Researcher: The target is an ESAT-6-like protein: MSDGQFTVTAQEMMDFAGKIETAIGQIEQERSALQTTVDNITGGWKGQAADAYKSLQTQVNEDVKKLKESLTAIKHAIELTTKHYASAEEEQKSLFGPQG

The starting design is a 71-residue minibinder: MKLKETFENLKSTMEAAAELNFEFVRKLSDGDDDDEEEIEKLEALVEELENEIIAPASHIEKLVEMDEEAS

A model of the two together, with the target as the first chain:
């Protein structure tokens, strides 16, 4: 009989934080691909139509920035929560530097 | 790459990121843990993700509509 165990271990929490970091990178890759596509569409255009595309893309960039910041906040909260579950004596800050 | 395809990729990627976080919070909630207050804080952050996906999806949709009309 095992008492006081969490369903999610400290390792699983850190693995999840790593997955969030990966997701942030993937979102940026797709945002960049969208930006490139919009640049290609508007590269030969001048006037209000091209400006409308660029304005909407700017809004998308700002929205994605907020999403990435929220994902980062969740990742950071998970890392802080993991400290409460993991023994401090086992870690000397190595958990703050997840591998890339 | 077509604008519609790029839109679908970005949208799908953002949705996958949100689902990843909902799944994790669901895992925490399934454990009969004493950290309910901490789980509640994480749930609020994850709920914000869902709201933050609506705006970019809407703006990208407008980009696709403009591109289809410009074709």
């Amino acid at each position: 009989m095992s008492d006081g165990q969490f369903t999610v271990t400290a390792q699983e929490m850190m693995d999840f934080a790593g997955k969030i970091e990966t997701a942030i990178g993937q979102i940026e890759q797709e945002r960049s691909a969208l930006q490139t596509t919009v640049d290609n569409i508007t590269g030969g255009w001048k006037g209000q139509a091209a400006d409308a595309y660029k304005s909407l893309q700017t809004q998308v960039n700002e929205d994605v920035k907020k999403l990435k910041e929220s994902l980062t906040a969740i990742k950071h909260a998970i890392e802080l929560t993991t400290k409460h579950y993991a023994s401090a004596e086992e870690e000397q800050k190595s958990l703050f530097g997840p591998q890339g | 790459m077509k604008l519609k395809e790029t839109f679908e990729n970005l949208k799908s990627t953002m949705e996958a990121a949100a689902e990843l976080n909902f799944e994790f919070v669901r895992k925490l909630s399934d454990g009969d843990d004493d950290d309910e207050e901490e789980i509640e804080k994480l749930e609020a952050l994850v709920e914000e993700l869902e709201n933050e996906i609506i705006a970019p999806a809407s703006h990208i949709e407008k980009l696709v509509e403009m591109d289809e009309e410009a074709s």

How does it sit?

Modeller: Its two helices, joined by an acidic loop, lie along the target's helices. The first runs from the target's I41 past I27 to F16 and V8, and the second returns along I74, L67 and D63 to Y53. All structures and binding effects here are computed, with none measured. Each mutant is compared with the reference, the best design so far.

Researcher: The binder's M1 grazes the target's T37, and its L3 rests on T37 and I41. True or false: M1Q with L3I would cost some binding.

Modeller: True, a loss is predicted, and the mutant has no reliable placement. Isoleucine branches closer to the backbone and may fit less well, but either change could be responsible.

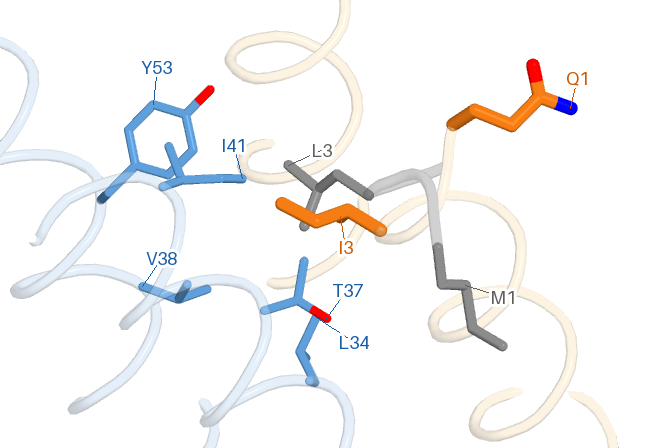
The L3I and M1Q changes near target T37 and I41, with old side chains gray, new ones orange and target residues blue. The close-ups each come from a single predicted structure, whose polar contacts are dashed; the text follows the consensus of the predictions, so the two can differ.

Researcher: G31, in the binder's loop, makes a backbone hydrogen bond to the target's T7. If we introduced G31H, should we expect improvement?

Modeller: No, expect no meaningful change. Histidine lies against the target's T7 and V8, while the hydrogen bond and the contact between binder F24 and V8 disappear. The trade seems even, and the starting design remains the reference.

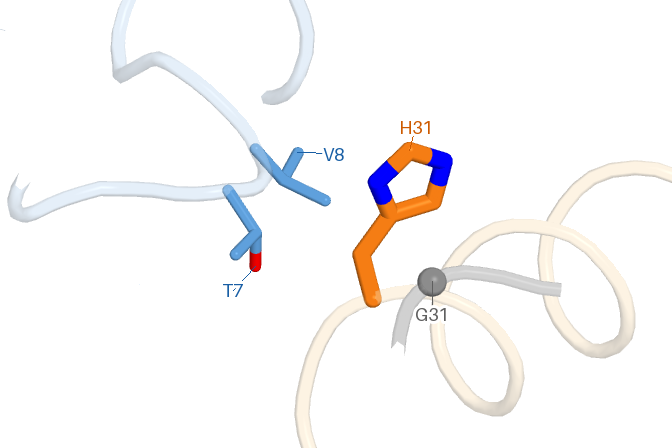
G31H beside target T7 and V8.

Researcher: The binder's N21 touches the target's F16 and I74, and its L63 meets V38, Y53 and L56. Is binding worse or better with N21L and L63I?

Modeller: Worse, by prediction, with no dependable pose. Both new side chains are hydrophobic, like their surroundings, so shape may be the trouble. The two effects cannot be separated.

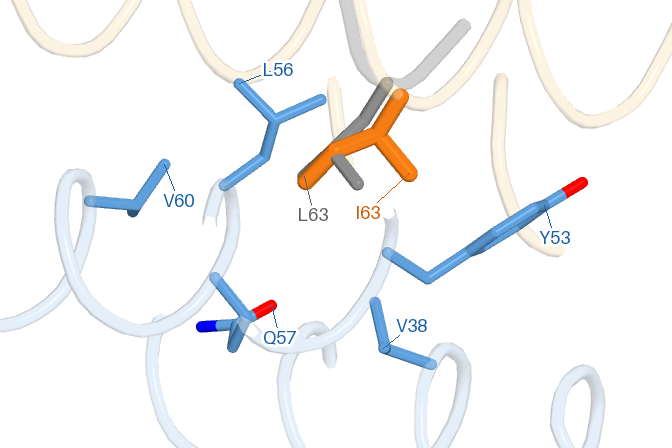
L63I among target V38, Y53 and L56.

Researcher: In the first helix, L20 lies on the target's F16 and K19, and L28 on its V8. Would the L20P, L28W mutant bind less well than the reference?

Modeller: Yes, less well in the prediction, and its position is uncertain. Proline lacks the backbone NH a helix needs, making it a natural suspect, though the bulky tryptophan may contribute.

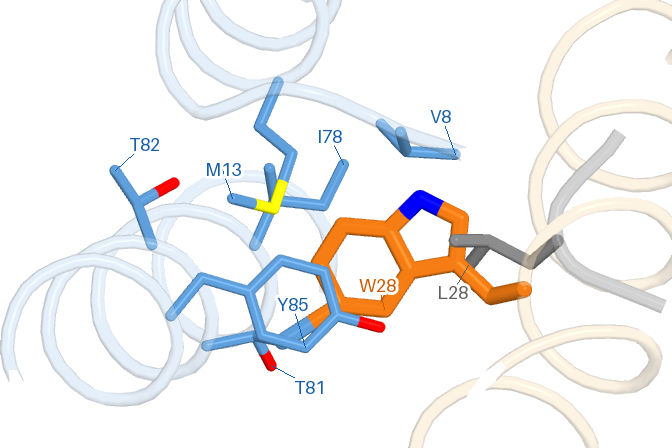
L28W near target V8, I78 and T81.

Researcher: The binder's loop residue D33 has no lasting contact, while P56 in its second helix touches the target's D63. True or false: D33A with P56E would cost binding.

Modeller: True, the predicted loss is large, and no convincing complex emerges. Glutamate might be repelled by the target's D63, although the loop change could matter too.

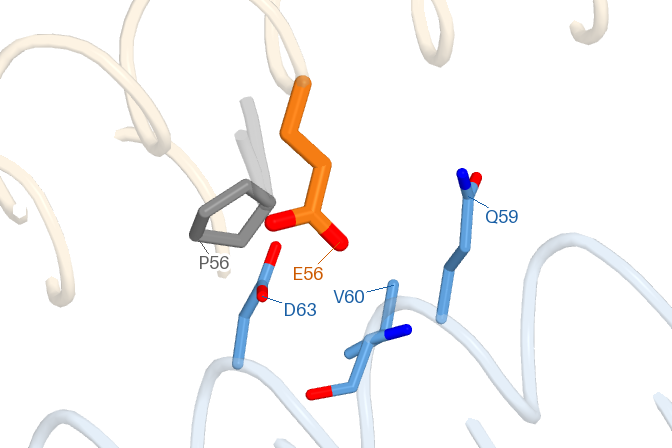
P56E near target Q59, V60 and D63.

Researcher: Also in the second helix, E52 touches the target's L67 and hydrogen-bonds to S70. H59 touches its L56 and hydrogen-bonds to Q59 and D63. Should we expect improvement from E52H with H59K?

Modeller: Yes, improvement is expected. H52 gives up the hydrogen bond and rests on the target's K66 and L67. K59 lies along its L56 and Q59 and forms a salt bridge with D63. Lysine is more reliably positive than histidine, which plausibly suits that aspartate, but the credit belongs to the pair. This becomes the reference.

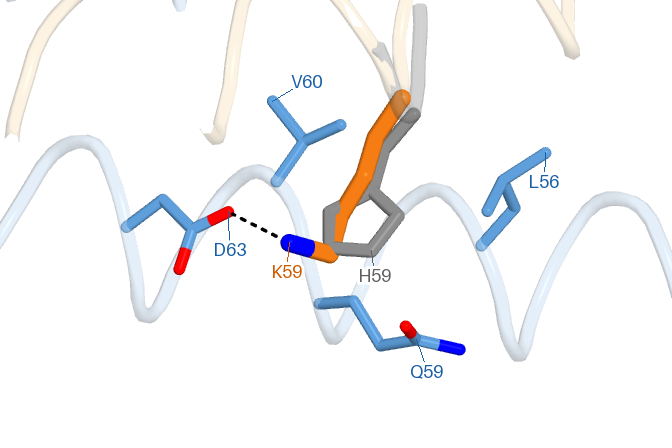
H59K with target L56, Q59 and D63.

Researcher: The binder's F24 nestles among the target's V8, M13, F16 and I78, and K27 grazes V8. P56 touches the target's D63, while M66 meets A52 and Y53, with a backbone hydrogen bond to Y53. Is binding worse or better with F24I, K27R, P56I and M66E?

Modeller: Far worse, as modelled, with no trustworthy pose. Isoleucine may underfill the ring's hydrophobic site, and glutamate puts charge where methionine packed. No single change can be blamed.

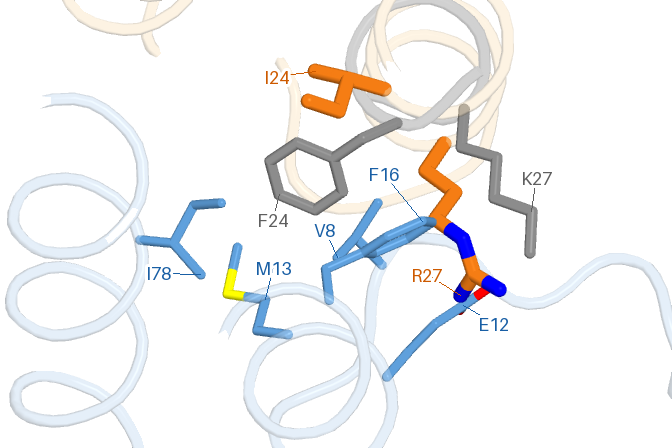
F24I and K27R, laid onto the earlier design's pose, near target V8, E12, M13, F16 and I78.

Researcher: T6, early in the first helix, touches the target's A33 and L34. Would T6R bind less well than the reference?

Modeller: No, it is predicted to bind better. Arginine keeps those contacts and reaches the target's T37, packing against it and making a hydrogen bond. A long side chain with a polar tip seems to suit this edge, though contacts elsewhere shift too. R6 joins the reference.

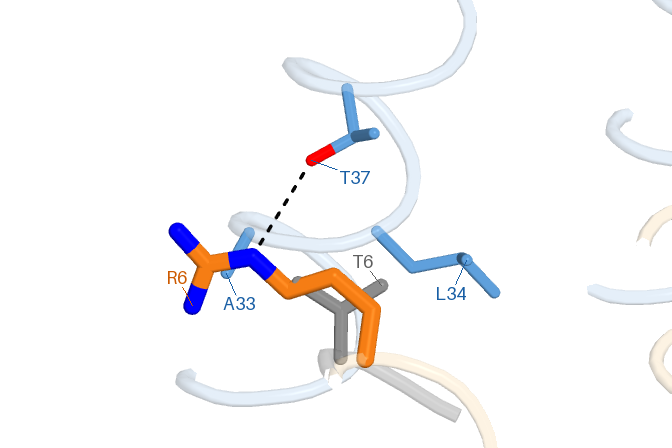
T6R against target A33, L34 and T37.

Researcher: The binder's K27 now rests on the target's V8. Its M66 covers A52, Y53 and L56, keeping the backbone bond to Y53. True or false: K27Q with M66Y would cost binding.

Modeller: True, the computed binding falls. Q27 trades the V8 contact for a backbone hydrogen bond to the target's T7. Y66 keeps the target's A52 and Y53 but loses L56 and the backbone bond. A rigid ring may settle less easily than methionine, though either change could be at fault.

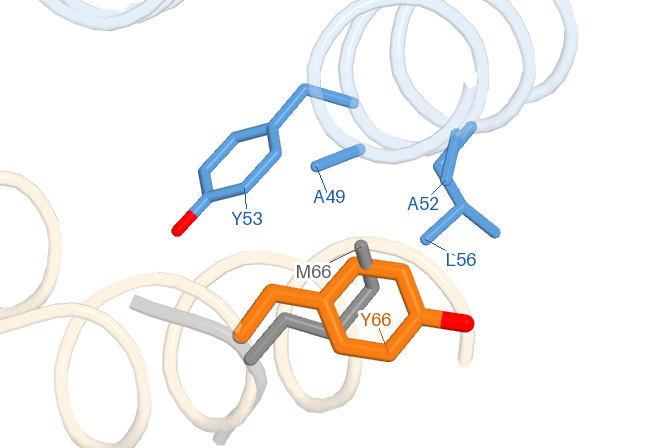
M66Y near target A52, Y53 and L56.

Researcher: In the second helix, E48 only brushes the target's S70, while I60 presses on its L34 and V60. If we introduced E48S and I60A, should the binder improve?

Modeller: Yes, the prediction improves. S48 and A60 only skim those same partners, but binder L63 regains a contact with the target's V38 that T6R had lost, and binder M66 leaves L56. A smaller side chain may let the helix settle differently, though the contacts offer no clear explanation. Both changes enter the reference.

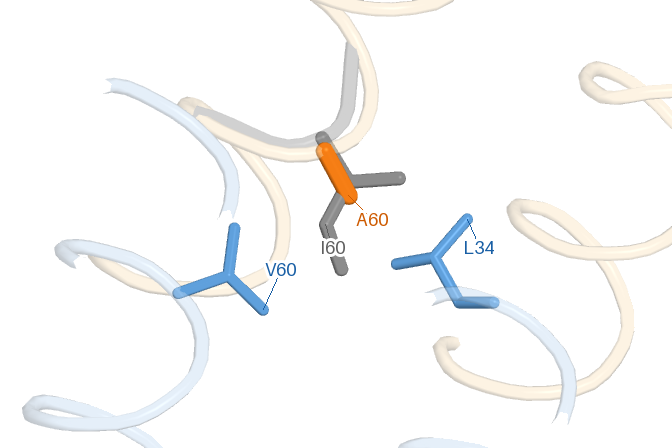
I60A facing target L34 and V60.

Researcher: N9 in the first helix grazes the target's E30, and the binder's loop residue D32 has no consistent partner. Is binding worse or better with N9K and D32G?

Modeller: Neither, it is predicted to stay about the same. K9 lies against the target's E30 without a salt bridge, and G32 stays clear. Binder H52 gains a hydrogen bond to target S70 while binder R6 loses its bond to T37, perhaps cancelling out. The reference stands.

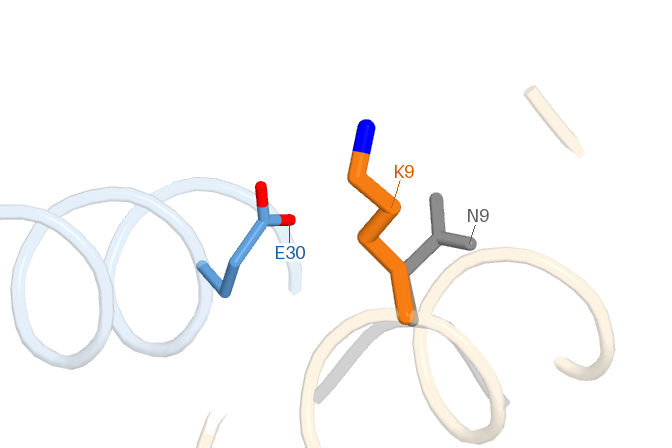
N9K beside target E30.

Researcher: The binder's L10 touches the target's E30, F24 fills its hydrophobic site, S48 skims S70, and D67 packs and hydrogen-bonds with Y53. Would a mutant with L10R, F24Y, S48P and D67S bind less well?

Modeller: Yes, far less well by prediction, with no credible placement. Proline could disrupt the second helix, and tyrosine may bury an unpaired hydroxyl. The other changes also disturb contact residues, so the cause is unresolved.

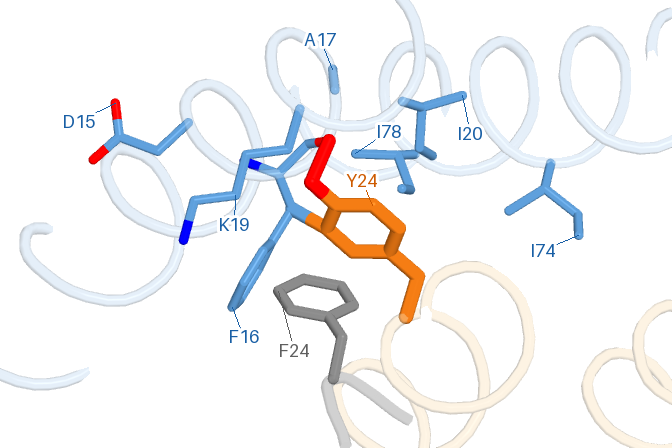
F24Y near target F16, I20, I74 and I78.

Researcher: The binder's A17 touches the target's L71, L28 its V8 and P56 its D63, while D32 remains free. True or false: A17T, L28F, D32G and P56T together would cost binding.

Modeller: False, a gain is predicted. T17 adds the target's A23 and I27 to L71, and F28 spans V8 and T81. T56 lightly touches the target's V60, D63, V64 and L67, and G32 has no regular partner. Modestly larger side chains may fill spare room, and removing proline may steady the helix. No change is isolated, and all four pass into the reference.

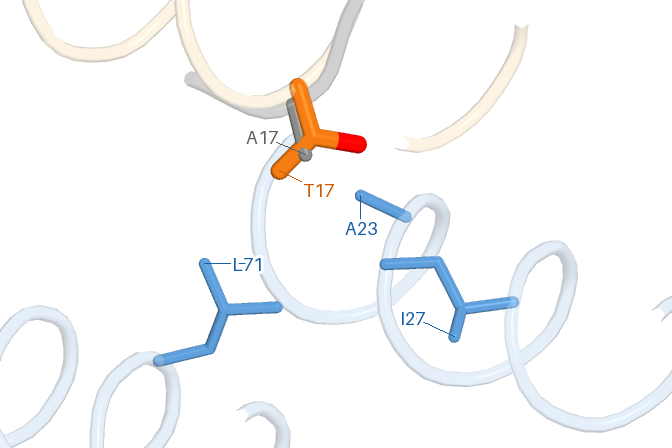
A17T among target A23, I27 and L71.

Researcher: The binder's L3 now sits against the target's L34, T37 and I41. Should we expect improvement from L3Q?

Modeller: No, expect a steep decline. Glutamine keeps the target's T37 and hydrogen-bonds to its Y53, but leaves L34 and I41. Binder D67 also loses a hydrogen bond to Y53. This lone change suggests that a polar bond cannot replace leucine's fit against the hydrophobic patch.

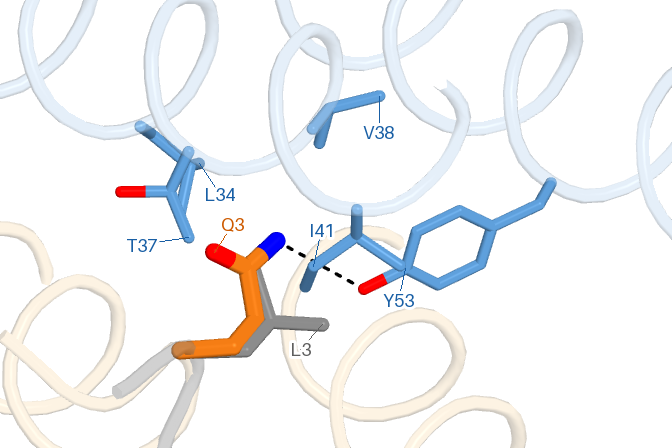
L3Q near target L34, T37, I41 and Y53.

Researcher: In the second helix, L45 lies on the target's A73 and I74, and L49 on its L67, S70, L71 and I74. Is binding worse or better with L45I and L49K?

Modeller: Far worse in the prediction, and the binder shifts. I45 merely brushes the target's S70. K49 lies by the target's K66 and L67 and forms a salt bridge with D63, abandoning L71 and I74. Charge probably suits that hydrophobic stretch poorly, although L45I may share the blame.

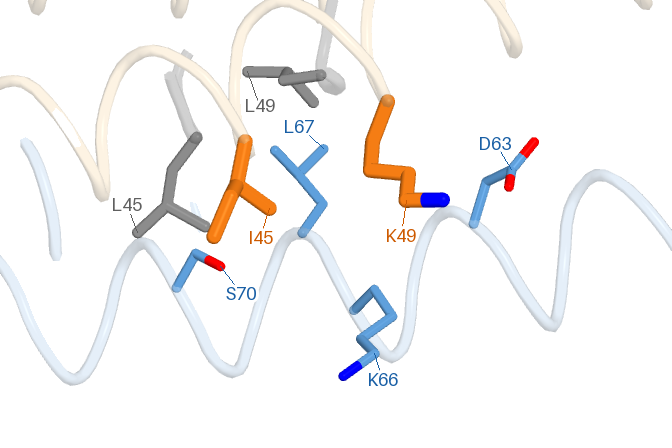
L49K and L45I near target D63, K66, L67 and S70, with the old binder laid onto the new pose.

Researcher: The binder's L3 still covers the target's L34, T37 and I41, and its L10 touches E30. Would L3K with L10Q bind less well than the reference?

Modeller: Yes, much less well is the prediction, and no pose is secure. That fits a need for leucine's shape and hydrophobicity at position 3, though L10Q may add to the loss.

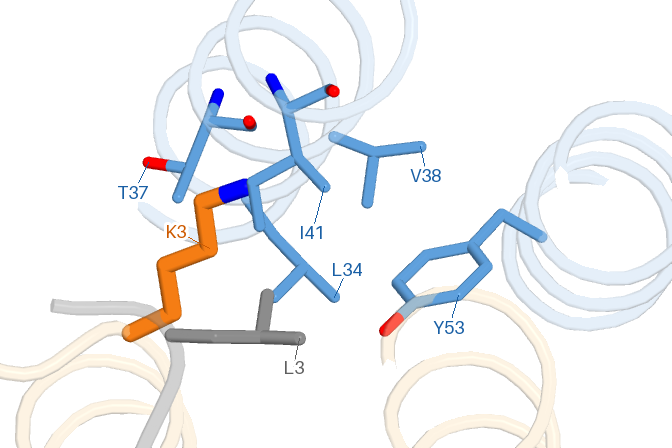
L3K, laid onto the earlier design's pose, near target L34, T37 and I41.

Researcher: Which design comes out best overall?

Modeller: The one carrying T6R, A17T, L28F, D32G, E48S, E52H, P56T, H59K and I60A. It has a confidently modelled interface and is predicted to bind far better than the start: MKLKERFENLKSTMEATAELNFEFVRKFSDGGDDDEEEIEKLEALVESLENHIIATASKAEKLVEMDEEAS

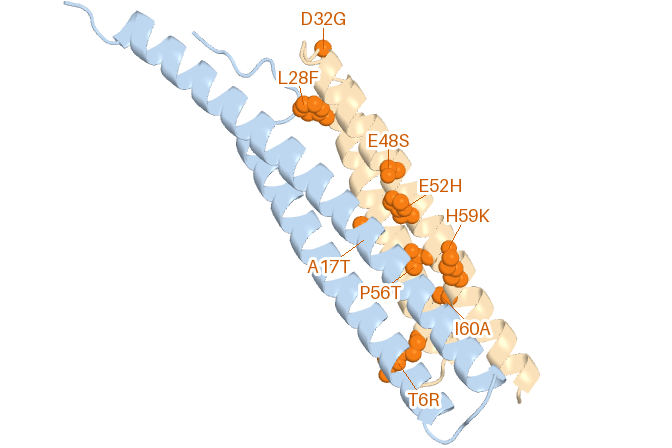
The final complex, with the target pale blue, the binder pale orange and side chains that differ from the start as orange spheres.

Researcher: What does this target want from a binder?

Modeller: The predictions favor well-fitted hydrophobic side chains along both binder helices. The clearest case is L3 against the target's L34 and I41. Grouped changes also support keeping F24 by the target's M13, F16 and I78, L45 and L49 around its I74, and L63 and M66 by its Y53 and L56.

At the edges, they favor arginine at binder position 6, although its bond to target T37 does not persist in the final model. With less individual certainty, they favor K59 opposite target D63, H52 by K66 and L67, T17 by I27, F28 by V8 and T81, threonine at 56 and small residues at 48 and 60.

They argue against polar or charged replacements at the hydrophobic anchors, even ones that gain a hydrogen bond or salt bridge. More tentatively, they disfavor new prolines in the helices, an acid facing target D63, and treating isoleucine as interchangeable with leucine.